Designing a minibinder for an HTH marR-type domain-containing protein

The target is an HTH marR-type domain-containing protein: MMSVEQKHHPEEWFFLHNFDIDKVFSTIQRADYLILYYIKMQAEQHPDSKVYLADLAAVMGLKVTELSKAVEKLQDKGFVAWKTDREAGRTYVELSSKAVELMAEERAFMQRCYARLRAELGDEELHRAVSTMQSVTAILKDEREHSGV

The starting minibinder is: SSSSDEEDEDFLQFLKFLGENFLIAILKVLDLFSSPPPKNEDEKKEYDKKLDKALDLMEAIYKFLQVLLDGDFDSPENKEIIFKFLKVIFSN

Predicted structure:
């Protein structure tokens, strides 16, 4: 809390909640990106079966109607193919080549971040920084357990 | 050439985003520790929810940075860390 004698606008400390991560990871909305990631993971975990819409909804903790709306938008944007398995009488989803390319671009971005961090800071400094962040997190978690609150 | 400058700006924005969110999460935890103790079960539930959220964000950030340092984005363990990071960041 800022002191009364300072000319501060407390709302200015709220700026971090307004940062838009979508610019960094994707041109699509963040909720839509998560759906693509779920489809990819489900397909990799069960390569011998289709990614049925009902199964995907269950994994994501969504109602089928909620997921259906989001999948329809992704299909309209060319990221997903929504299909019918006539033998099973069920609908399923597949990633389009556009979605696969998008995810490859995000992977390439992460690899560039890794290379930049190593090139600019070096391994020892990077590991120390991350180890410090881990330690701070552990200390605060431990303090919570001992506080009895 | 201009794409290289944009890529540099995107990288710096990403690092700034991670660092600022980690710092603000620390401040939220410290603020919660300094707050009066919850008076009843409803207040305790809300207190714990806010504390969990801040600590989960701190953990998601440093673990994601560990994946970047590993440079291995294909292992099941690191894919799960990336997924949890995206879930925490995009749920807020």
């Amino acid at each position: 809390m800022m002191s009364v004698e300072q000319k501060h606008h407390p709302e200015e400390w709220f700026f971090l909640h307004n940062f838009d991560i979508d610019k960094v990871f994707s041109t699509i909305q963040r909720a839509d990106y998560l759906i693509l990631y779920y489809i990819k993971m489900q397909a990799e975990q069960h390569p011998d079966s289709k990614v049925y819409l009902a199964d995907l909804a269950a994994v994501m903790g969504l109602k089928v109607t909620e997921l259906s709306k989001a999948v329809e938008k992704l299909q309209d944007k060319g990221f997903v193919a929504w299909k019918t398995d006539r033998e099973a009488g069920r609908t399923y989803v597949e990633l389009s080549s556009k979605a696969v390319e998008l995810m490859a671009e995000e992977r390439a971005f992460m690899q560039r971040c890794y290379a930049r961090l190593r090139a600019e800071l070096g391994d020892e400094e990077l590991h120390r920084a991350v180890s410090t962040m881990q330690s701070v997190t552990a200390i605060l978690k431990d303090e919570r357990e001992h506080s009895g609150v | 050439s201009s794409s290289s400058d944009e890529e540099d700006e995107d990288f710096l924005q990403f690092l700034k985003f991670l660092g600022e969110n980690f710092l603000i999460a620390i401040l939220k935890v410290l603020d919660l520790f300094s707050s009066p103790p919850p008076k009843n079960e409803d207040e305790k539930k809300e207190y714990d929810k806010k504390l969990d959220k801040a600590l989960d964000l701190m953990e998601a950030i440093y673990k994601f940075l560990q994946v970047l340092l590993d440079g291995d984005f294909d292992s099941p363990e690191n894919k799960e860390i990336i997924f949890k990071f995206l879930k925490v960041i995009f749920s807020n």

All structures and binding effects here are computational predictions, not experimental measurements.

What does E20Q+I26L+L51I do to the starting design? The binder's E20 touches target L16, its I26 lies against target V136 and L140, and its L51 meets target R144.

Result: The variant is predicted to be neutral, so the starting design remains the parent. Q20 has no lasting contact, L26 keeps only V136, and I51 still meets R144. Binder F33 picks up target L140, perhaps making up for the loss.

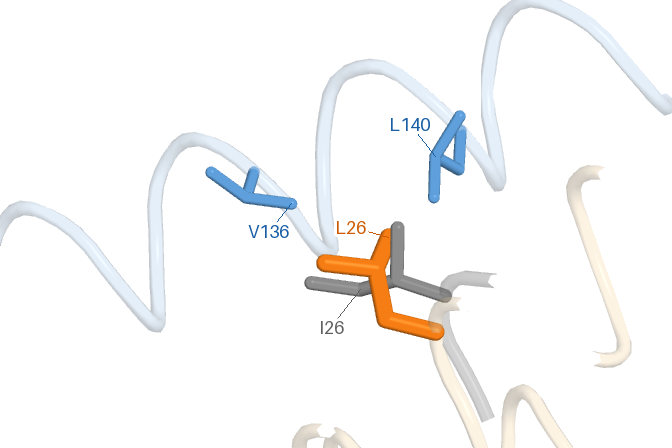
I26L beside target V136 and L140, with the old side chain gray, the new one orange and target residues blue. Each close-up shows one of several predicted models, with close polar atoms joined by dashes; the text counts only contacts that most of the models share.

How does E7D+G71L+F73L fare? Binder E7 forms a salt bridge with target R112. In a binder loop, G71 grazes target Y114 and F73 rests on target M110 and Q111.

Result: Predicted affinity falls, and the swaps are dropped. D7 keeps the salt bridge and L71 reaches Y114, but L73 trades M110 and Q111 for target R107. Losing the ring or the flexible glycine could be the cost.

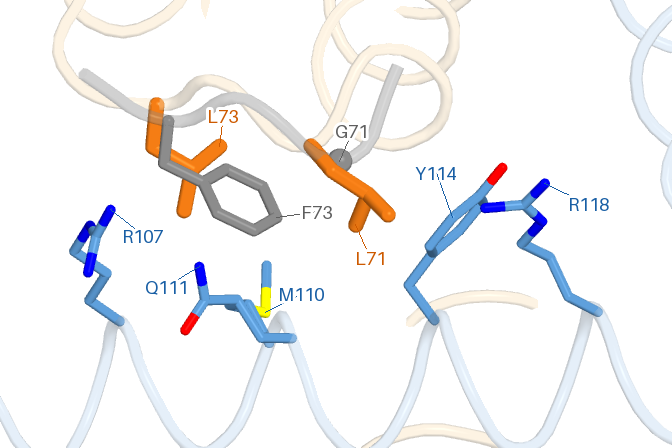
F73L and G71L near target R107, M110, Q111 and Y114.

What about L69E? This leucine on the binder's second helix sits against target L126, H127 and V130.

Result: The swap is predicted to be beneficial, and the variant becomes the parent. E69 gives up L126 and V130 but hydrogen-bonds to H127. A long side chain with a polar tip seems to suit this partly polar spot better than leucine.

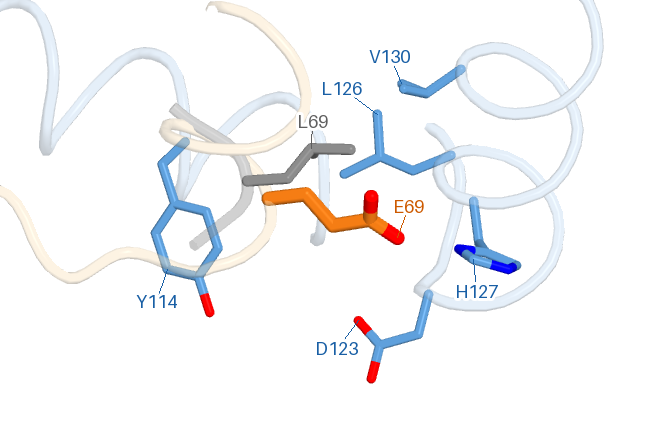
L69E with target L126, H127 and V130.

Does S2M matter? S2, at the binder's N-terminus, has no regular partner on the target.

Result: The variant scores level with the parent and is set aside. Methionine finds no partner either.

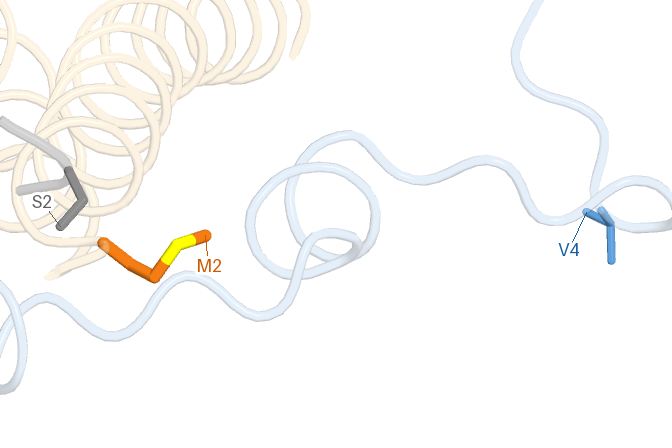
S2M near target V4.

And E6N? E6 lies early in the binder's first helix and makes no persistent target contact.

Result: Predicted affinity is essentially unchanged, and the parent stays. N6 is also unengaged, so the charge here probably matters little.

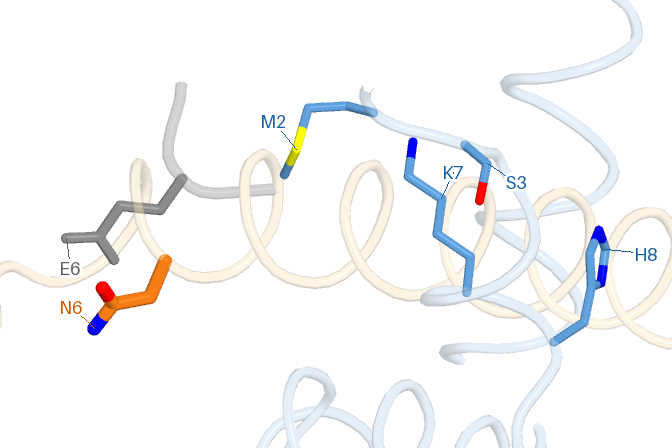
E6N near target M2, S3, K7 and H8.

What happens with L55P+F73Y+L86I? Binder L55, in the second helix, contacts target L140 and K141. Binder F73 covers target R107, M110 and Q111, and binder L86, in the third helix, meets target Y37.

Result: The variant scores far below the parent and cannot be placed reliably on the target. Proline is the natural suspect because it breaks a helix's backbone hydrogen bonding, but no swap is isolated.

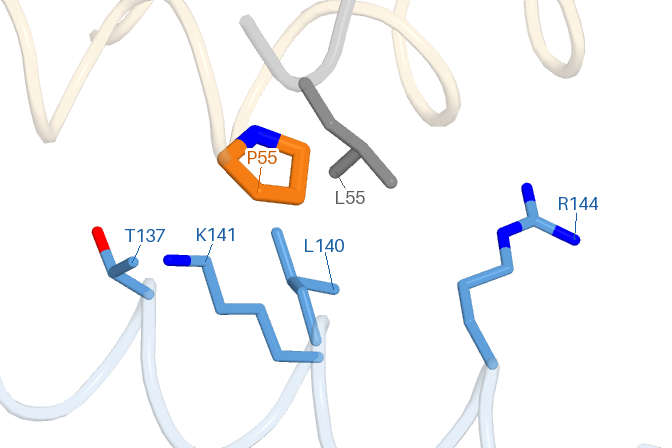
L55P with target T137, L140, K141 and R144.

What does L55F do alone? It puts an aromatic ring where the binder's leucine meets target L140 and K141.

Result: It is predicted to be neutral and is not kept. F55 holds those contacts and adds target R144, while binder M58 loses target V136. The site appears to accept a larger hydrophobic residue without rewarding it.

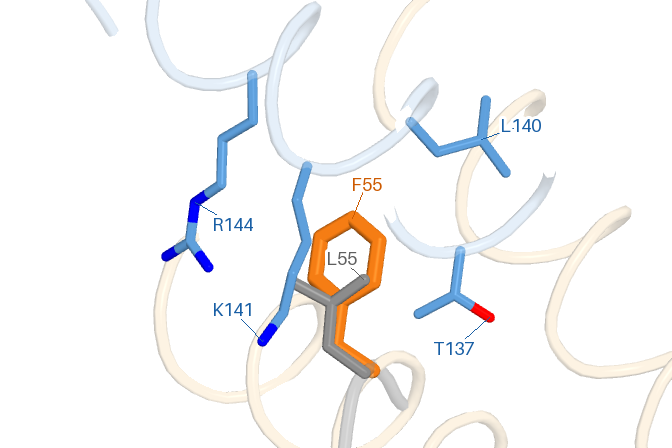
L55F with target L140, K141 and R144.

How about F11R+F17R+L65R? Binder F11 lies against target F109, C113, R116 and L117, binder F17 against target F19, and binder L65 against target V130 and M133.

Result: The swaps are expected to reduce affinity sharply, and no dependable binding arrangement emerges. Each puts a charge on a largely nonpolar surface, and R11 would also face target R116. Any or all could be responsible.

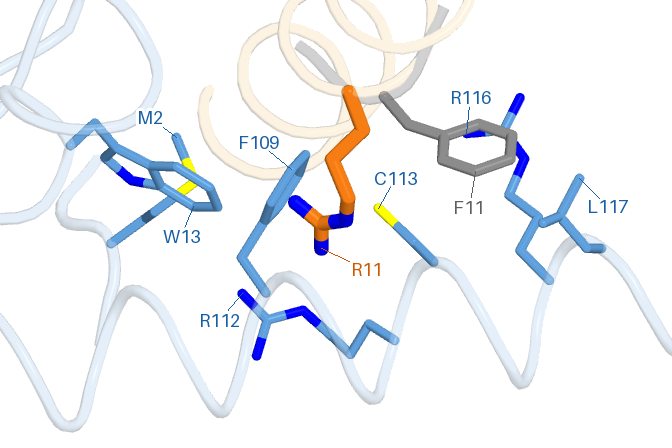
F11R, with the variant laid onto the parent's pose, near target F109, C113, R116 and L117.

What if E69R reverses the charge at binder position 69? The glutamate currently hydrogen-bonds to target H127.

Result: Predicted affinity rises, making this the new parent. R69 lies along target L126, H127 and V130, and the binder settles differently: its L68 gains target C113 and L117, while its Q66 loses a hydrogen bond to target Q134. Arginine may combine leucine's nonpolar reach with a water-friendly tip. Since both charges score above leucine, the sign seems secondary.

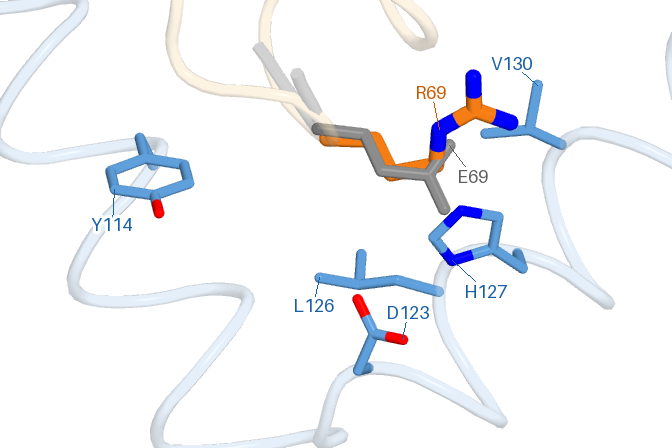
E69R with target L126, H127 and V130.

What does the hydroxyl of F90Y change? F90, on the binder's third helix, contacts target F25 and R30.

Result: The swap is predicted to destabilize the complex and is discarded. Y90 keeps R30, touches target I21 and hydrogen-bonds to target D22, but leaves F25. The new bond may not repay the lost aromatic contact.

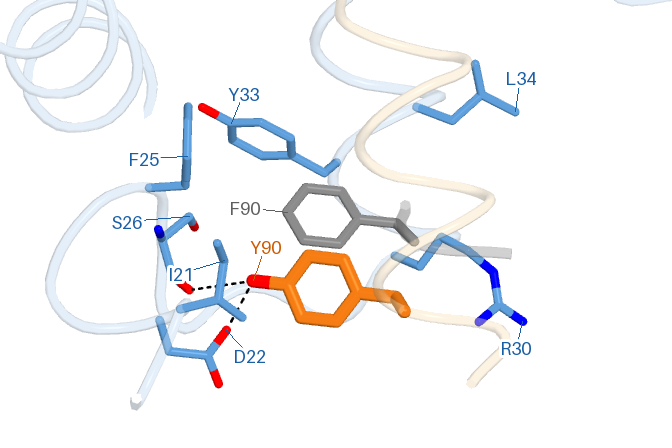
F90Y among target I21, D22, F25 and R30.

How does F22I+I61L+R69Q compare? Binder F22 rests on target M133, which binder I61 only brushes, and binder R69 spans target L126, H127 and V130.

Result: This variant is predicted to be strongly deleterious, with no trustworthy placement on the target. Reshaping the side chains around M133 may spoil the fit, but the shorter residue at 69 could also contribute.

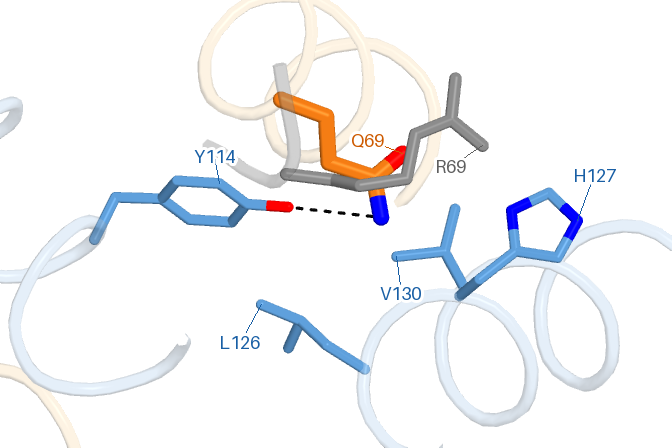
R69Q with target Y114, L126, H127 and V130.

What does E7D do by itself? In the current parent, binder E7 leans on target R112.

Result: It scores about the same as the parent, which is retained. D7 forms a salt bridge with R112, so either acid seems adequate. This points to the loop swaps as the trouble in E7D+G71L+F73L, although that variant had a different parent.

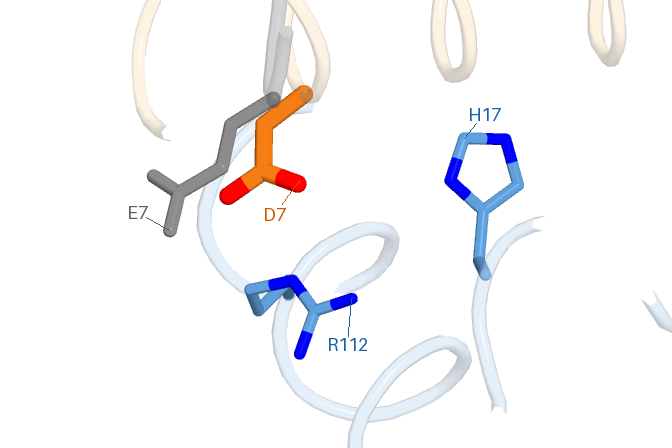
E7D near target H17 and R112.

What about V29M+E59Q+F83W? Binder V29 touches target L140, binder E59 pairs with target K141, and binder F83 sits against target Y37, Y38 and M41.

Result: Predicted affinity falls steeply. The binder moves, and although M29 keeps L140, Q59 loses the salt bridge and W83 has no stable contact. Tryptophan may be too bulky here, but its effect cannot be separated from the others.

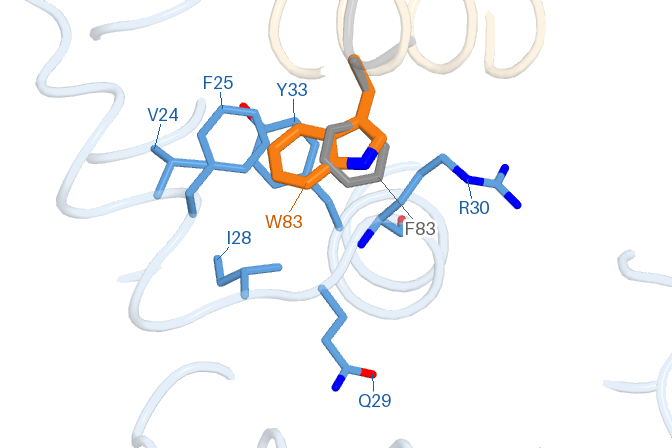
F83W, with the old binder laid onto the new pose, near target F25, R30 and Y33.

Does Q66V make a difference? Q66, on the binder's second helix, contacts target V130.

Result: The swap is predicted to be neutral and is left behind. Valine also reaches V130, and the glutamine has no hydrogen bond to lose in this parent, which may explain the tie.

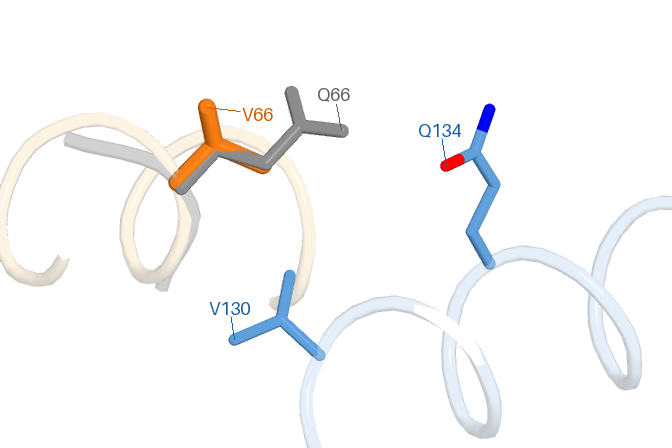
Q66V with target V130 and Q134.

What comes of L27D+K79H+F83Y? Binder L27 has no consistent target contact. Binder K79 forms a salt bridge with target E44 but sits near the like-charged target K40, and binder F83 meets target Y37, Y38 and M41.

Result: The variant scores below the parent and is not adopted. The binder repositions, H79 loses the salt bridge, and neither Y83 nor D27 engages the target. Both variants that replace F83 lose its contacts, hinting that phenylalanine fits best, though both carry other swaps.

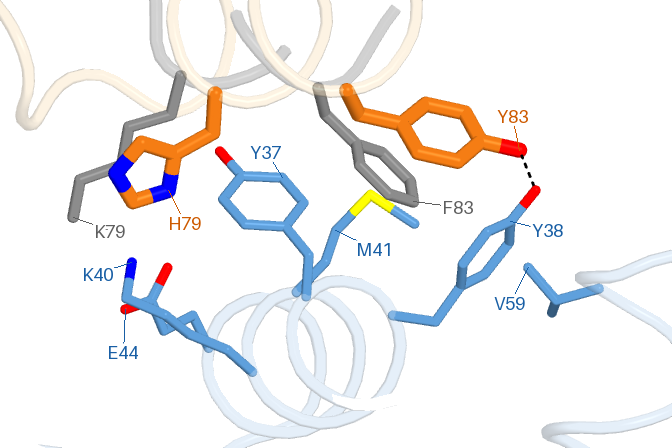
F83Y and K79H with target Y37, Y38, K40, M41 and E44.

How does D8F+F33Y+R69E fare? Binder D8 forms a salt bridge with target R116, binder F33 lies against target E143 and R144, and binder R69 contacts target L126, H127 and V130.

Result: The combination is expected to enhance affinity and becomes the parent. F8 spreads over target C113, R116, L117 and E120, while binder D5 takes over the salt bridge. Y33 keeps the old contacts and hydrogen-bonds to the backbone of target L140 and R144. E69 touches target Y114, hydrogen-bonds to H127 and makes a backbone-mediated hydrogen bond with target R118. Glutamate scored below arginine earlier, so the new rings may supply the gain, but neither is tried alone.

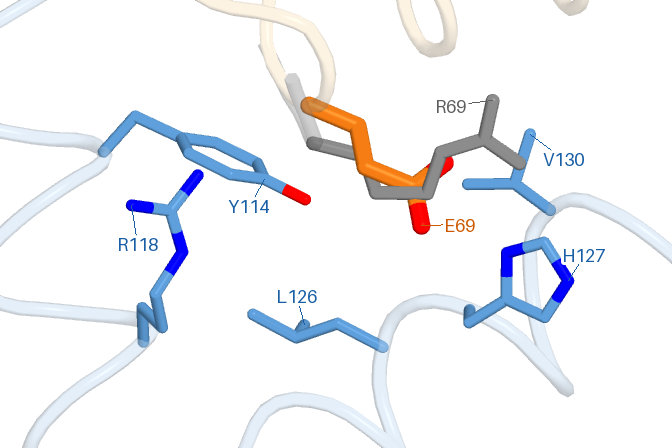
R69E with target Y114, R118 and H127.

What does S2N do? The binder's S2 still has no settled contact with the target.

Result: Predicted affinity holds steady, and the parent is unchanged. Like methionine, asparagine stays out of the interface.

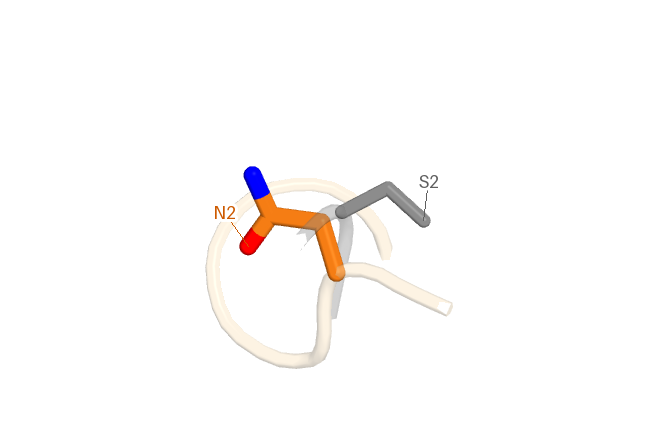
S2N, with no target residue close enough to be drawn.

The best design carries D8F+F33Y+L69E and scores far above the start, with a confidently predicted interface: SSSSDEEFEDFLQFLKFLGENFLIAILKVLDLYSSPPPKNEDEKKEYDKKLDKALDLMEAIYKFLQVLEDGDFDSPENKEIIFKFLKVIFSN

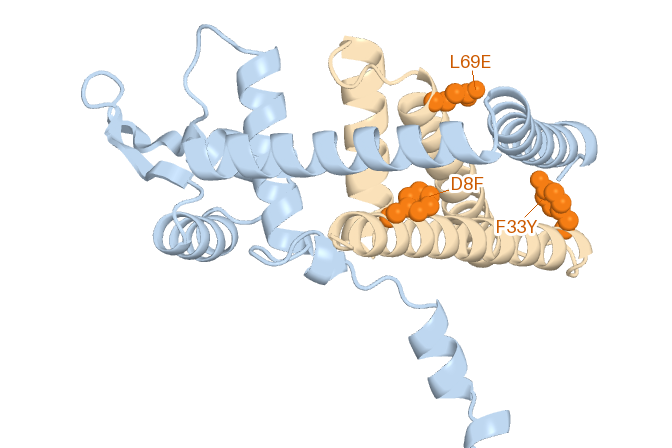
The final complex, with the target pale blue, the binder pale orange and side chains that differ from the start as orange spheres.

The predictions favor a binder that covers the target's hydrophobic helix faces. Aromatic residues at binder positions 8 and 11 cover the surface around target C113, and F73 covers target M110 and Q111. Binder F22, I26, V29, L55, M58, Y62 and L65 line the stretch from target V130 to K141, with phenylalanine also tolerated at 55. Binder F83 meets target Y37, Y38 and M41, and binder F90 meets target F25, where phenylalanine is preferred to tyrosine.

Around these patches, the favored side chains are polar. Binder position 69 does better with glutamate or arginine than with leucine beside target H127, and tyrosine at 33 can bond to the target backbone. Acids at binder positions 5, 7, 48, 52, 59 and 74 pair with target R116, R112, R144, K141 and R107, while binder K79 pairs with target E44.

The predictions argue against proline in the second helix, arginine on the hydrophobic patches, and replacing F22, F73 or F83, though these warnings all come from combined swaps. Changes at binder positions 2 and 6, which make no lasting contact, offer no predicted benefit.